User: A helical glutamine beside a phenylalanine marks this site on a DUF4390 domain-containing protein from Nitrospinota. How does a minibinder engage it?

Target: MLNPKFSLTLKTCLFLAIFTSNSCGTLGSLSQSQKELDLSIKTYNLEFESKAIDASAQFVHPLYRPEYLSNSLEVRKRITFFDSTIIDIRFFNNGVPTTRNSNERFDRAIVIIRYQVTVLPRTKLETITVEQEWVRYQDQWVTIPDLALLLER

Starting binder: MDREILKLRAKNALRDIDYAVKKGDDPGIYGAAAFGLKPDDPFVKILLKYYPEYAKLIEAIEKKGSPEAKKKREALIEKVVDELEKAAQ

Here is the predicted structure of the unmutated complex.
Amino acid sequence: MLNPKFSLTLKTCLFLAIFTSNSCGTLGSLSQSQKELDLSIKTYNLEFESKAIDASAQFVHPLYRPEYLSNSLEVRKRITFFDSTIIDIRFFNNGVPTTRNSNERFDRAIVIIRYQVTVLPRTKLETITVEQEWVRYQDQWVTIPDLALLLER
Amino acid sequence: MDREILKLRAKNALRDIDYAVKKGDDPGIYGAAAFGLKPDDPFVKILLKYYPEYAKLIEAIEKKGSPEAKKKREALIEKVVDELEKAAQ
């Protein structure tokens, strides 16, 4: 009955509302891997930007999770997110740029995100563009984020 | 809960359990963290029940790229999600 069960239920209801309005219903069918990537990108960024650190950390490659958790505490202290827009996603297969074509595999993606933020101790609204890396790990998509770029302000 | 989101969470939890086992950490704590639960929660018990089979399939996928193992892994995840849905009722 306690907070963990209610927290999971609340996150699930929030994800349902978000994904029903933002589901990929594009031309043709997406592969299972592409659907997983899209869902992971949306879920991770929602949780990261809302500072749900424990939830967002589950999308981070386990090797990099301790560093992510440490840097996320600093993000929580210093950064206020006013806007976030995914402006591009770039796909790669074995280091070679490729497309989102359903017939073509890719093993890495770079999500280009434009933030409107304030980063303490500065109070001026800033526009920061970041590259968010996604890779395959155990046949799943995980991110290897570089939060230092946001914090170096 | 949307079944696709529950499936994503279950896959993430089993992956984290696998990492904990290989690292020599507590797999119950890792599985619980993926759902924001306590280690003794019925969800965690379900995940740990299926983990040995999951581990064999991941090894086959990583070492051999086995298409059969990938199919079996997806079938296993469906079973896990079915049990998680029942436990949530």

Reply: The binder's first helix meets that glutamine, target Q58, through R9, N12 and R15. All structures and outcomes here are predictions, with no affinity measurements behind them.

User: Each trial edits the best binder so far, the template. Take K11->E, D41->M and R73->E. K11 forms a salt bridge with target E36 and touches target Q140, R73 pairs with target D139, and D41 has no steady contact.

Reply: The variant ranks far worse, with no reliable pose. Both charge reversals probably turn attraction into repulsion, though neither is tested alone.

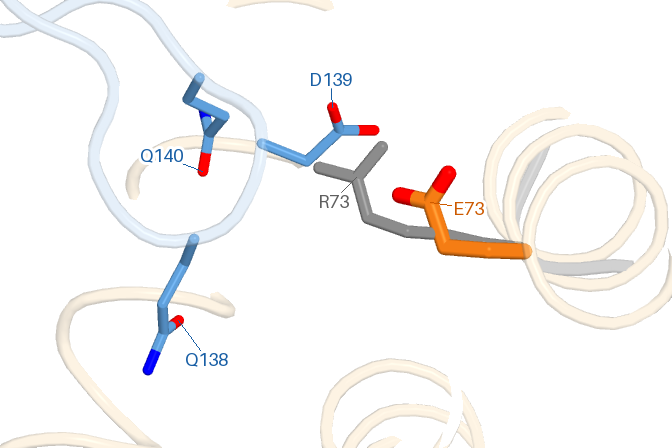
R73->E, overlaid on the template pose near target Q138, D139 and Q140, with the old side chain gray, the new orange and the target blue. In every panel, a dashed line is a polar contact in that particular model; the text follows the consensus of the predictions, so the two can differ.

User: What about R15->M? The arginine hydrogen-bonds to the target's Q58 backbone, rests on its Y137 and Q140, and lies near its R65.

Reply: The modelled interface improves, and this becomes the template. M15 nestles against target P62, Y137 and V142. It likely suits that nonpolar patch while removing repulsion from R65.

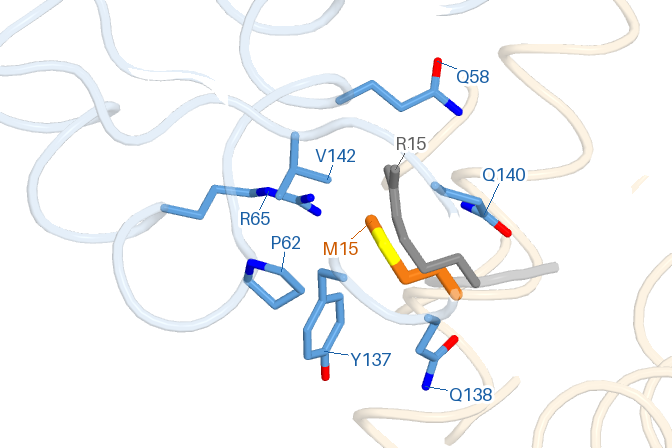
R15->M among target Q58, P62, R65, Y137 and V142.

User: And I5->D with E62->Y? I5 grazes target L39, and E62 grazes target Q138.

Reply: A large predicted loss follows, and placement becomes uncertain. Charge near a leucine or added bulk near Q138 could be responsible, but such faint contacts explain little.

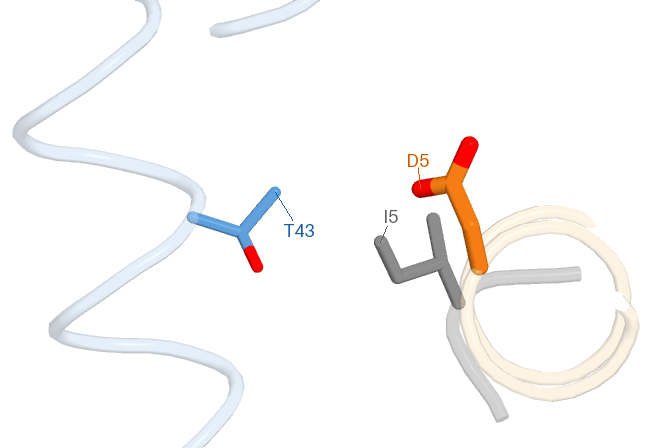
I5->D, overlaid on the template pose near target T43.

User: Consider N12->L, Y19->F and A60->G. N12 hydrogen-bonds to target Q58 and Q140, Y19 rests on target P62, and A60 makes no lasting contact.

Reply: Together they outperform the template in silico and are all kept. L12 packs against target Q58 and F59, F19 reaches target L63 as well as P62, and G60 remains uninvolved. Broader nonpolar contact plausibly outweighs the lost side-chain hydrogen bonds, though no edit can claim sole credit.

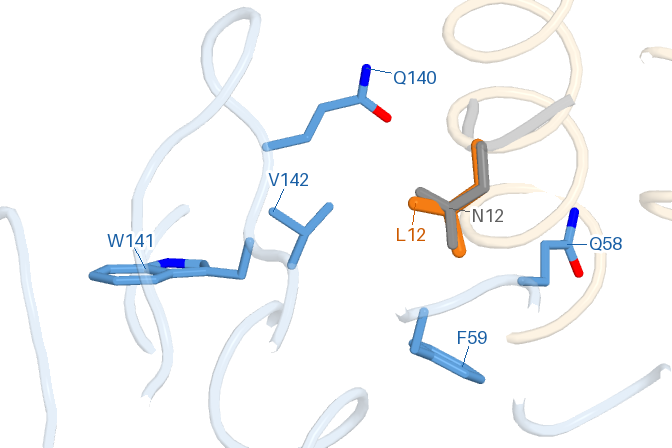
N12->L beside target Q58, F59 and Q140.

User: How do L8->F, D18->A and F19->Y fare? On the target, L8 contacts L39, S40 and F59, D18 hydrogen-bonds to Q138, and F19 covers P62 and L63.

Reply: Predicted affinity is much lower, with no dependable pose. Crowding at binder position 8, a missing hydrogen bond or the restored hydroxyl may each contribute.

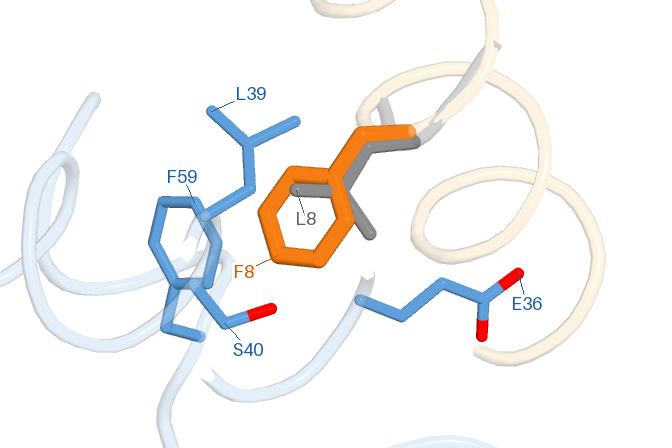
L8->F, overlaid on the template pose near target L39, S40 and F59.

User: What of L12->M and F19->M, where L12 lies against target Q58 and F59, and F19 against target P62 and L63?

Reply: The modelled interface deteriorates sharply, leaving no trustworthy placement. Methionine is nonpolar too, so shape or flexibility may matter at one or both positions.

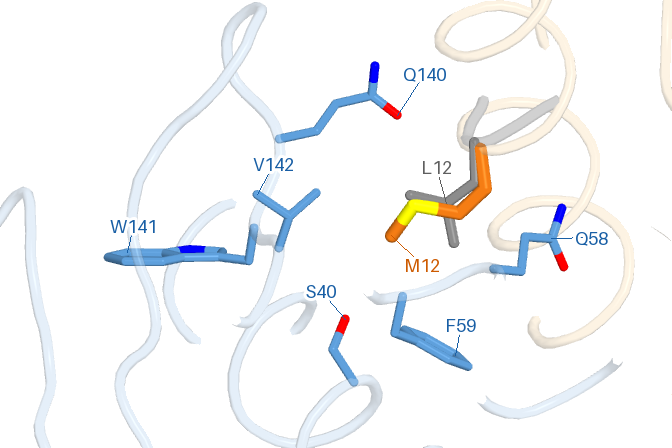
L12->M, overlaid on the template pose near target Q58, F59 and Q140.

User: Suppose I5->V, L12->Y and K70->L. I5 now packs against target L39, L12 against target Q58 and F59, and K70 forms a salt bridge with target D139.

Reply: This ranks much worse, and its pose is unresolved. Tyrosine may be too large here, valine shortens the reach, and leucine cannot form a salt bridge. Their effects cannot be separated.

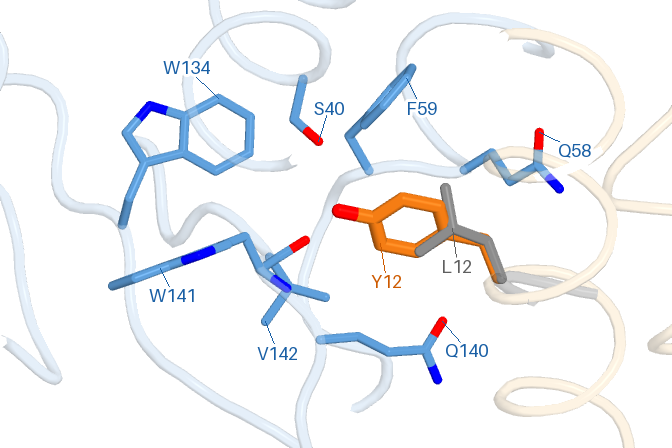
L12->Y, overlaid on the template pose near target Q58, F59 and W141.

User: And E4->R, F19->I and K70->Y? E4 brushes target L39, F19 covers target P62 and L63, and K70 pairs with target D139.

Reply: The variant underperforms badly in silico, without a convincing pose. Losing the flat ring or the lysine's charge seems likelier to matter than the marginal E4 contact.

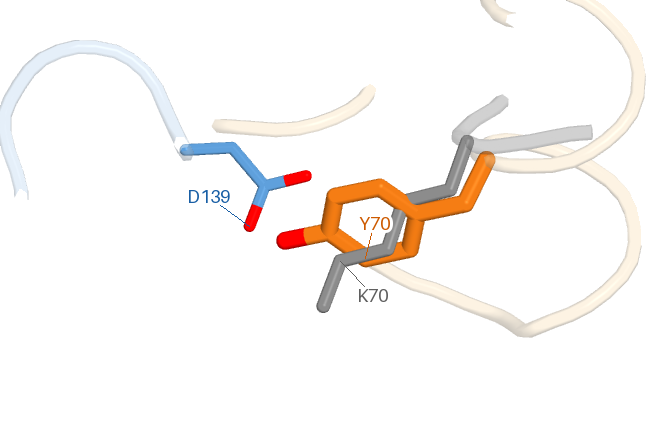
K70->Y, overlaid on the template pose near target D139.

User: What happens with L37->V and E74->D? Loop residue L37 has no steady target contact, and E74 lies near target E36.

Reply: It is a predicted gain, and both edits join the template. Neither new residue touches the target consistently. The shorter aspartate may ease repulsion from E36, although a contribution from V37 cannot be excluded.

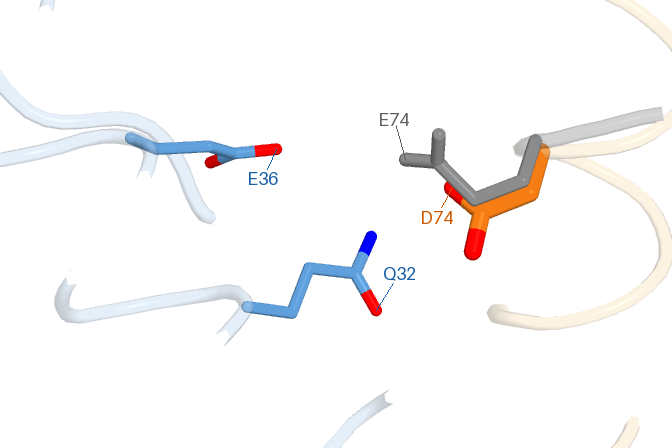
E74->D near target Q32 and E36.

User: How about L8->E alone, replacing the leucine against target L39, S40 and F59?

Reply: Predicted affinity falls steeply, and no firm pose emerges. A carboxylate is probably costly to bury against leucine and phenylalanine, especially near target E36.

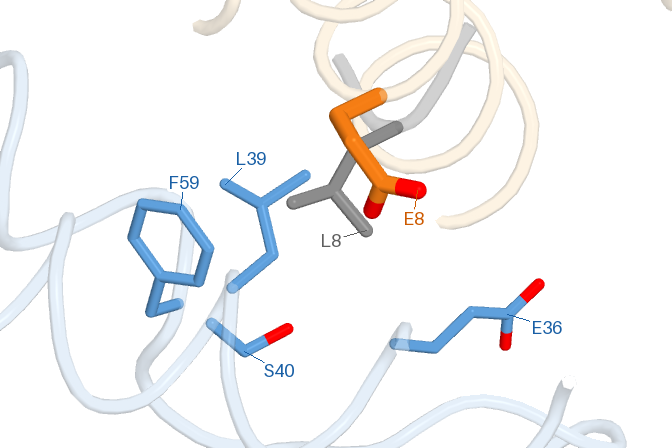
L8->E, overlaid on the template pose near target E36, L39, S40 and F59.

User: Take L12->M with F19->W. L12 contacts target Q58 and F59, with a backbone hydrogen bond to target Q140, while F19 covers target P62 and L63.

Reply: The pair ranks far worse. The packing partners remain and W19 adds target Y137, but binder residues 11 and 12 lose their backbone hydrogen bonds to Q140. The new side chains may nudge the helix out of position.

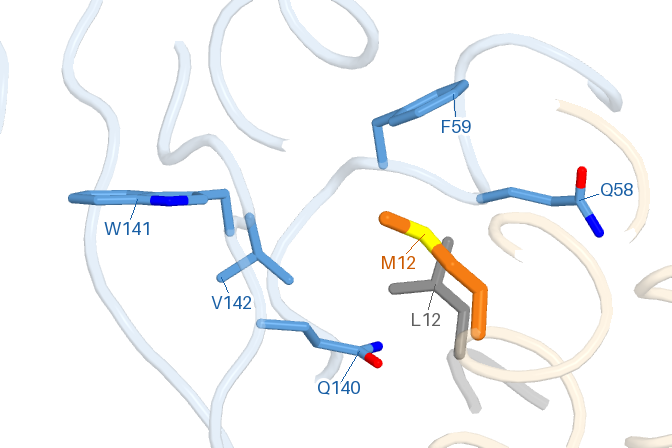
L12->M beside target Q58, F59 and Q140.

User: What about R9->S, F19->L and E62->R? On the target, R9 pairs with E47 and hydrogen-bonds to A55 and Q58, F19 covers P62 and L63, and E62 hydrogen-bonds to the Q138 backbone.

Reply: The predicted loss is large, and the placement unreliable. Serine is too short to reproduce arginine's network, a plausible cause, though the other edits may also hurt.

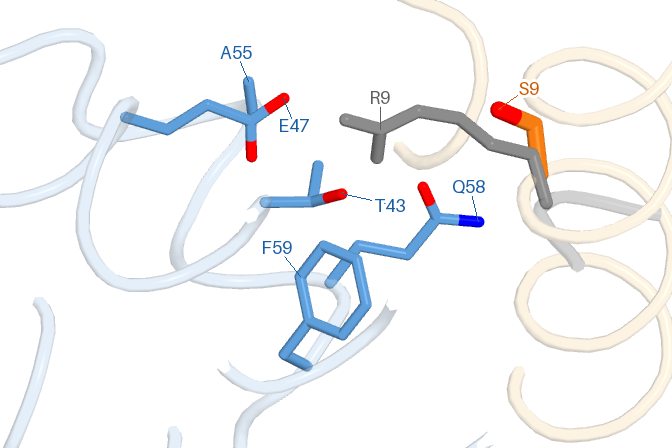
R9->S, overlaid on the template pose near target E47, A55 and Q58.

User: And I5->V with R9->H? I5 touches target L39, and R9 links target E47, A55 and Q58.

Reply: The modelled interface deteriorates greatly. H9 hydrogen-bonds to target E47 and Q58 and packs against target A55 and F59, but the salt bridge is gone. V5 leaves L39 and only skims target T43. Either loss could matter.

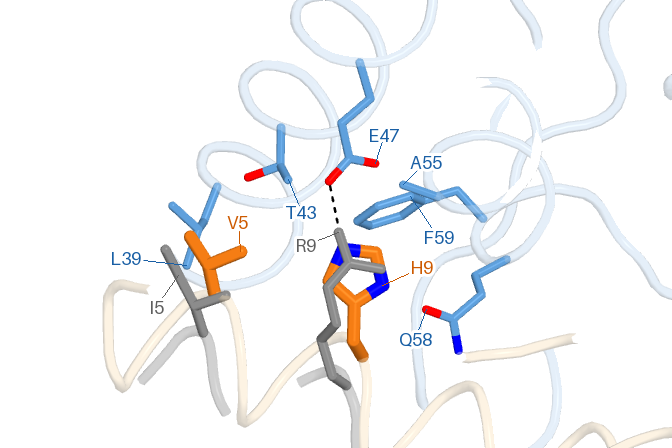
R9->H and I5->V near target L39, T43, E47 and Q58.

User: Consider M15->R and I77->L. M15 sits against target P62, Y137, Q138 and V142, while I77 has no stable contact.

Reply: This underperforms heavily in silico and yields no credible pose. Arginine presumably brings back repulsion from target R65, consistent with the earlier single edit, though I77 changes too.

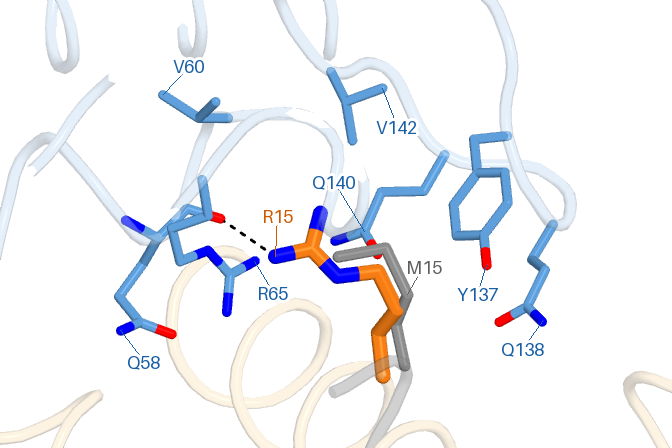
M15->R, overlaid on the template pose near target R65, Y137 and V142.

User: What does E62->V do? The glutamate rests against target Q138 and hydrogen-bonds to its backbone.

Reply: The ranking is essentially unchanged, so the template stays. V62 still touches Q138 without that bond, while binder K11 and Y54 lose hydrogen bonds to target Q140 and Q138, respectively. These bonds seem dispensable in this setting.

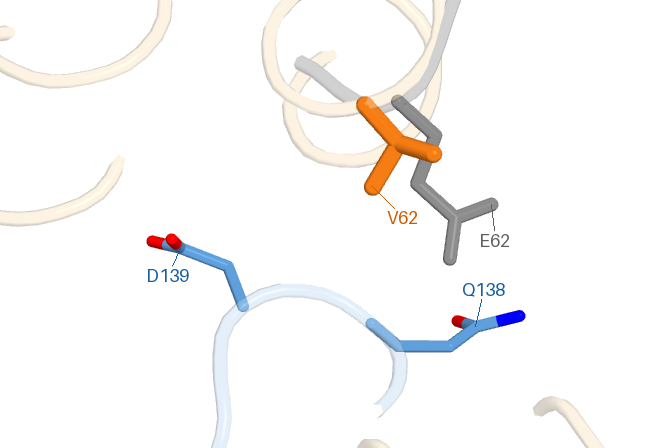
E62->V beside target Q138 and D139.

User: Which design is best overall?

Reply: The one carrying N12->L, R15->M, Y19->F, L37->V, A60->G and E74->D. It ranks far better than the start, with a confidently predicted interface.

Final binder: MDREILKLRAKLALMDIDFAVKKGDDPGIYGAAAFGVKPDDPFVKILLKYYPEYAKLIEGIEKKGSPEAKKKRDALIEKVVDELEKAAQ

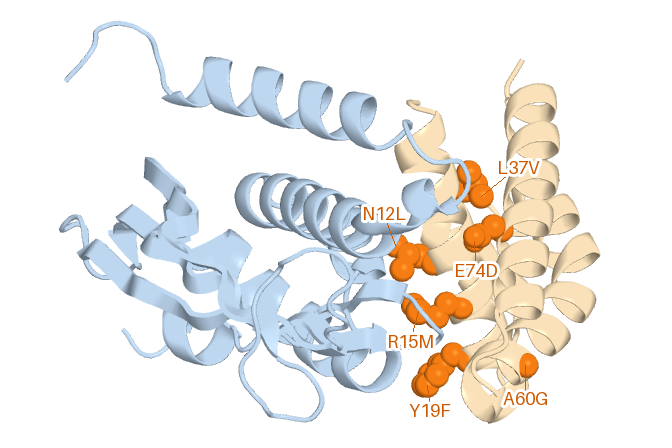
The final complex, with the target pale blue, the binder pale orange and changed side chains as orange spheres.

User: So what does this target want?

Reply: The predictions favor a nonpolar stripe along the binder's first helix: L8 against target L39 and F59, L12 against target Q58 and F59, M15 against target P62, Y137 and V142, and F19 against target P62 and L63. Single edits support positions 8 and 15, while the preferences at 12 and 19 rest on combinations.

Around that stripe, the favored design keeps complementary charges: binder R9 with target E47, binder K11 with target E36, binder D16 with target R65, and binder K70 and R73 with target D139. Binder D18 and Y54 hydrogen-bond to target Q138, while binder position 62 tolerates valine.

The predictions argue against charge at binder positions 8 and 15 and, more tentatively, against acids close to target E36 or D139, replacing R9, or adding bulk to the stripe.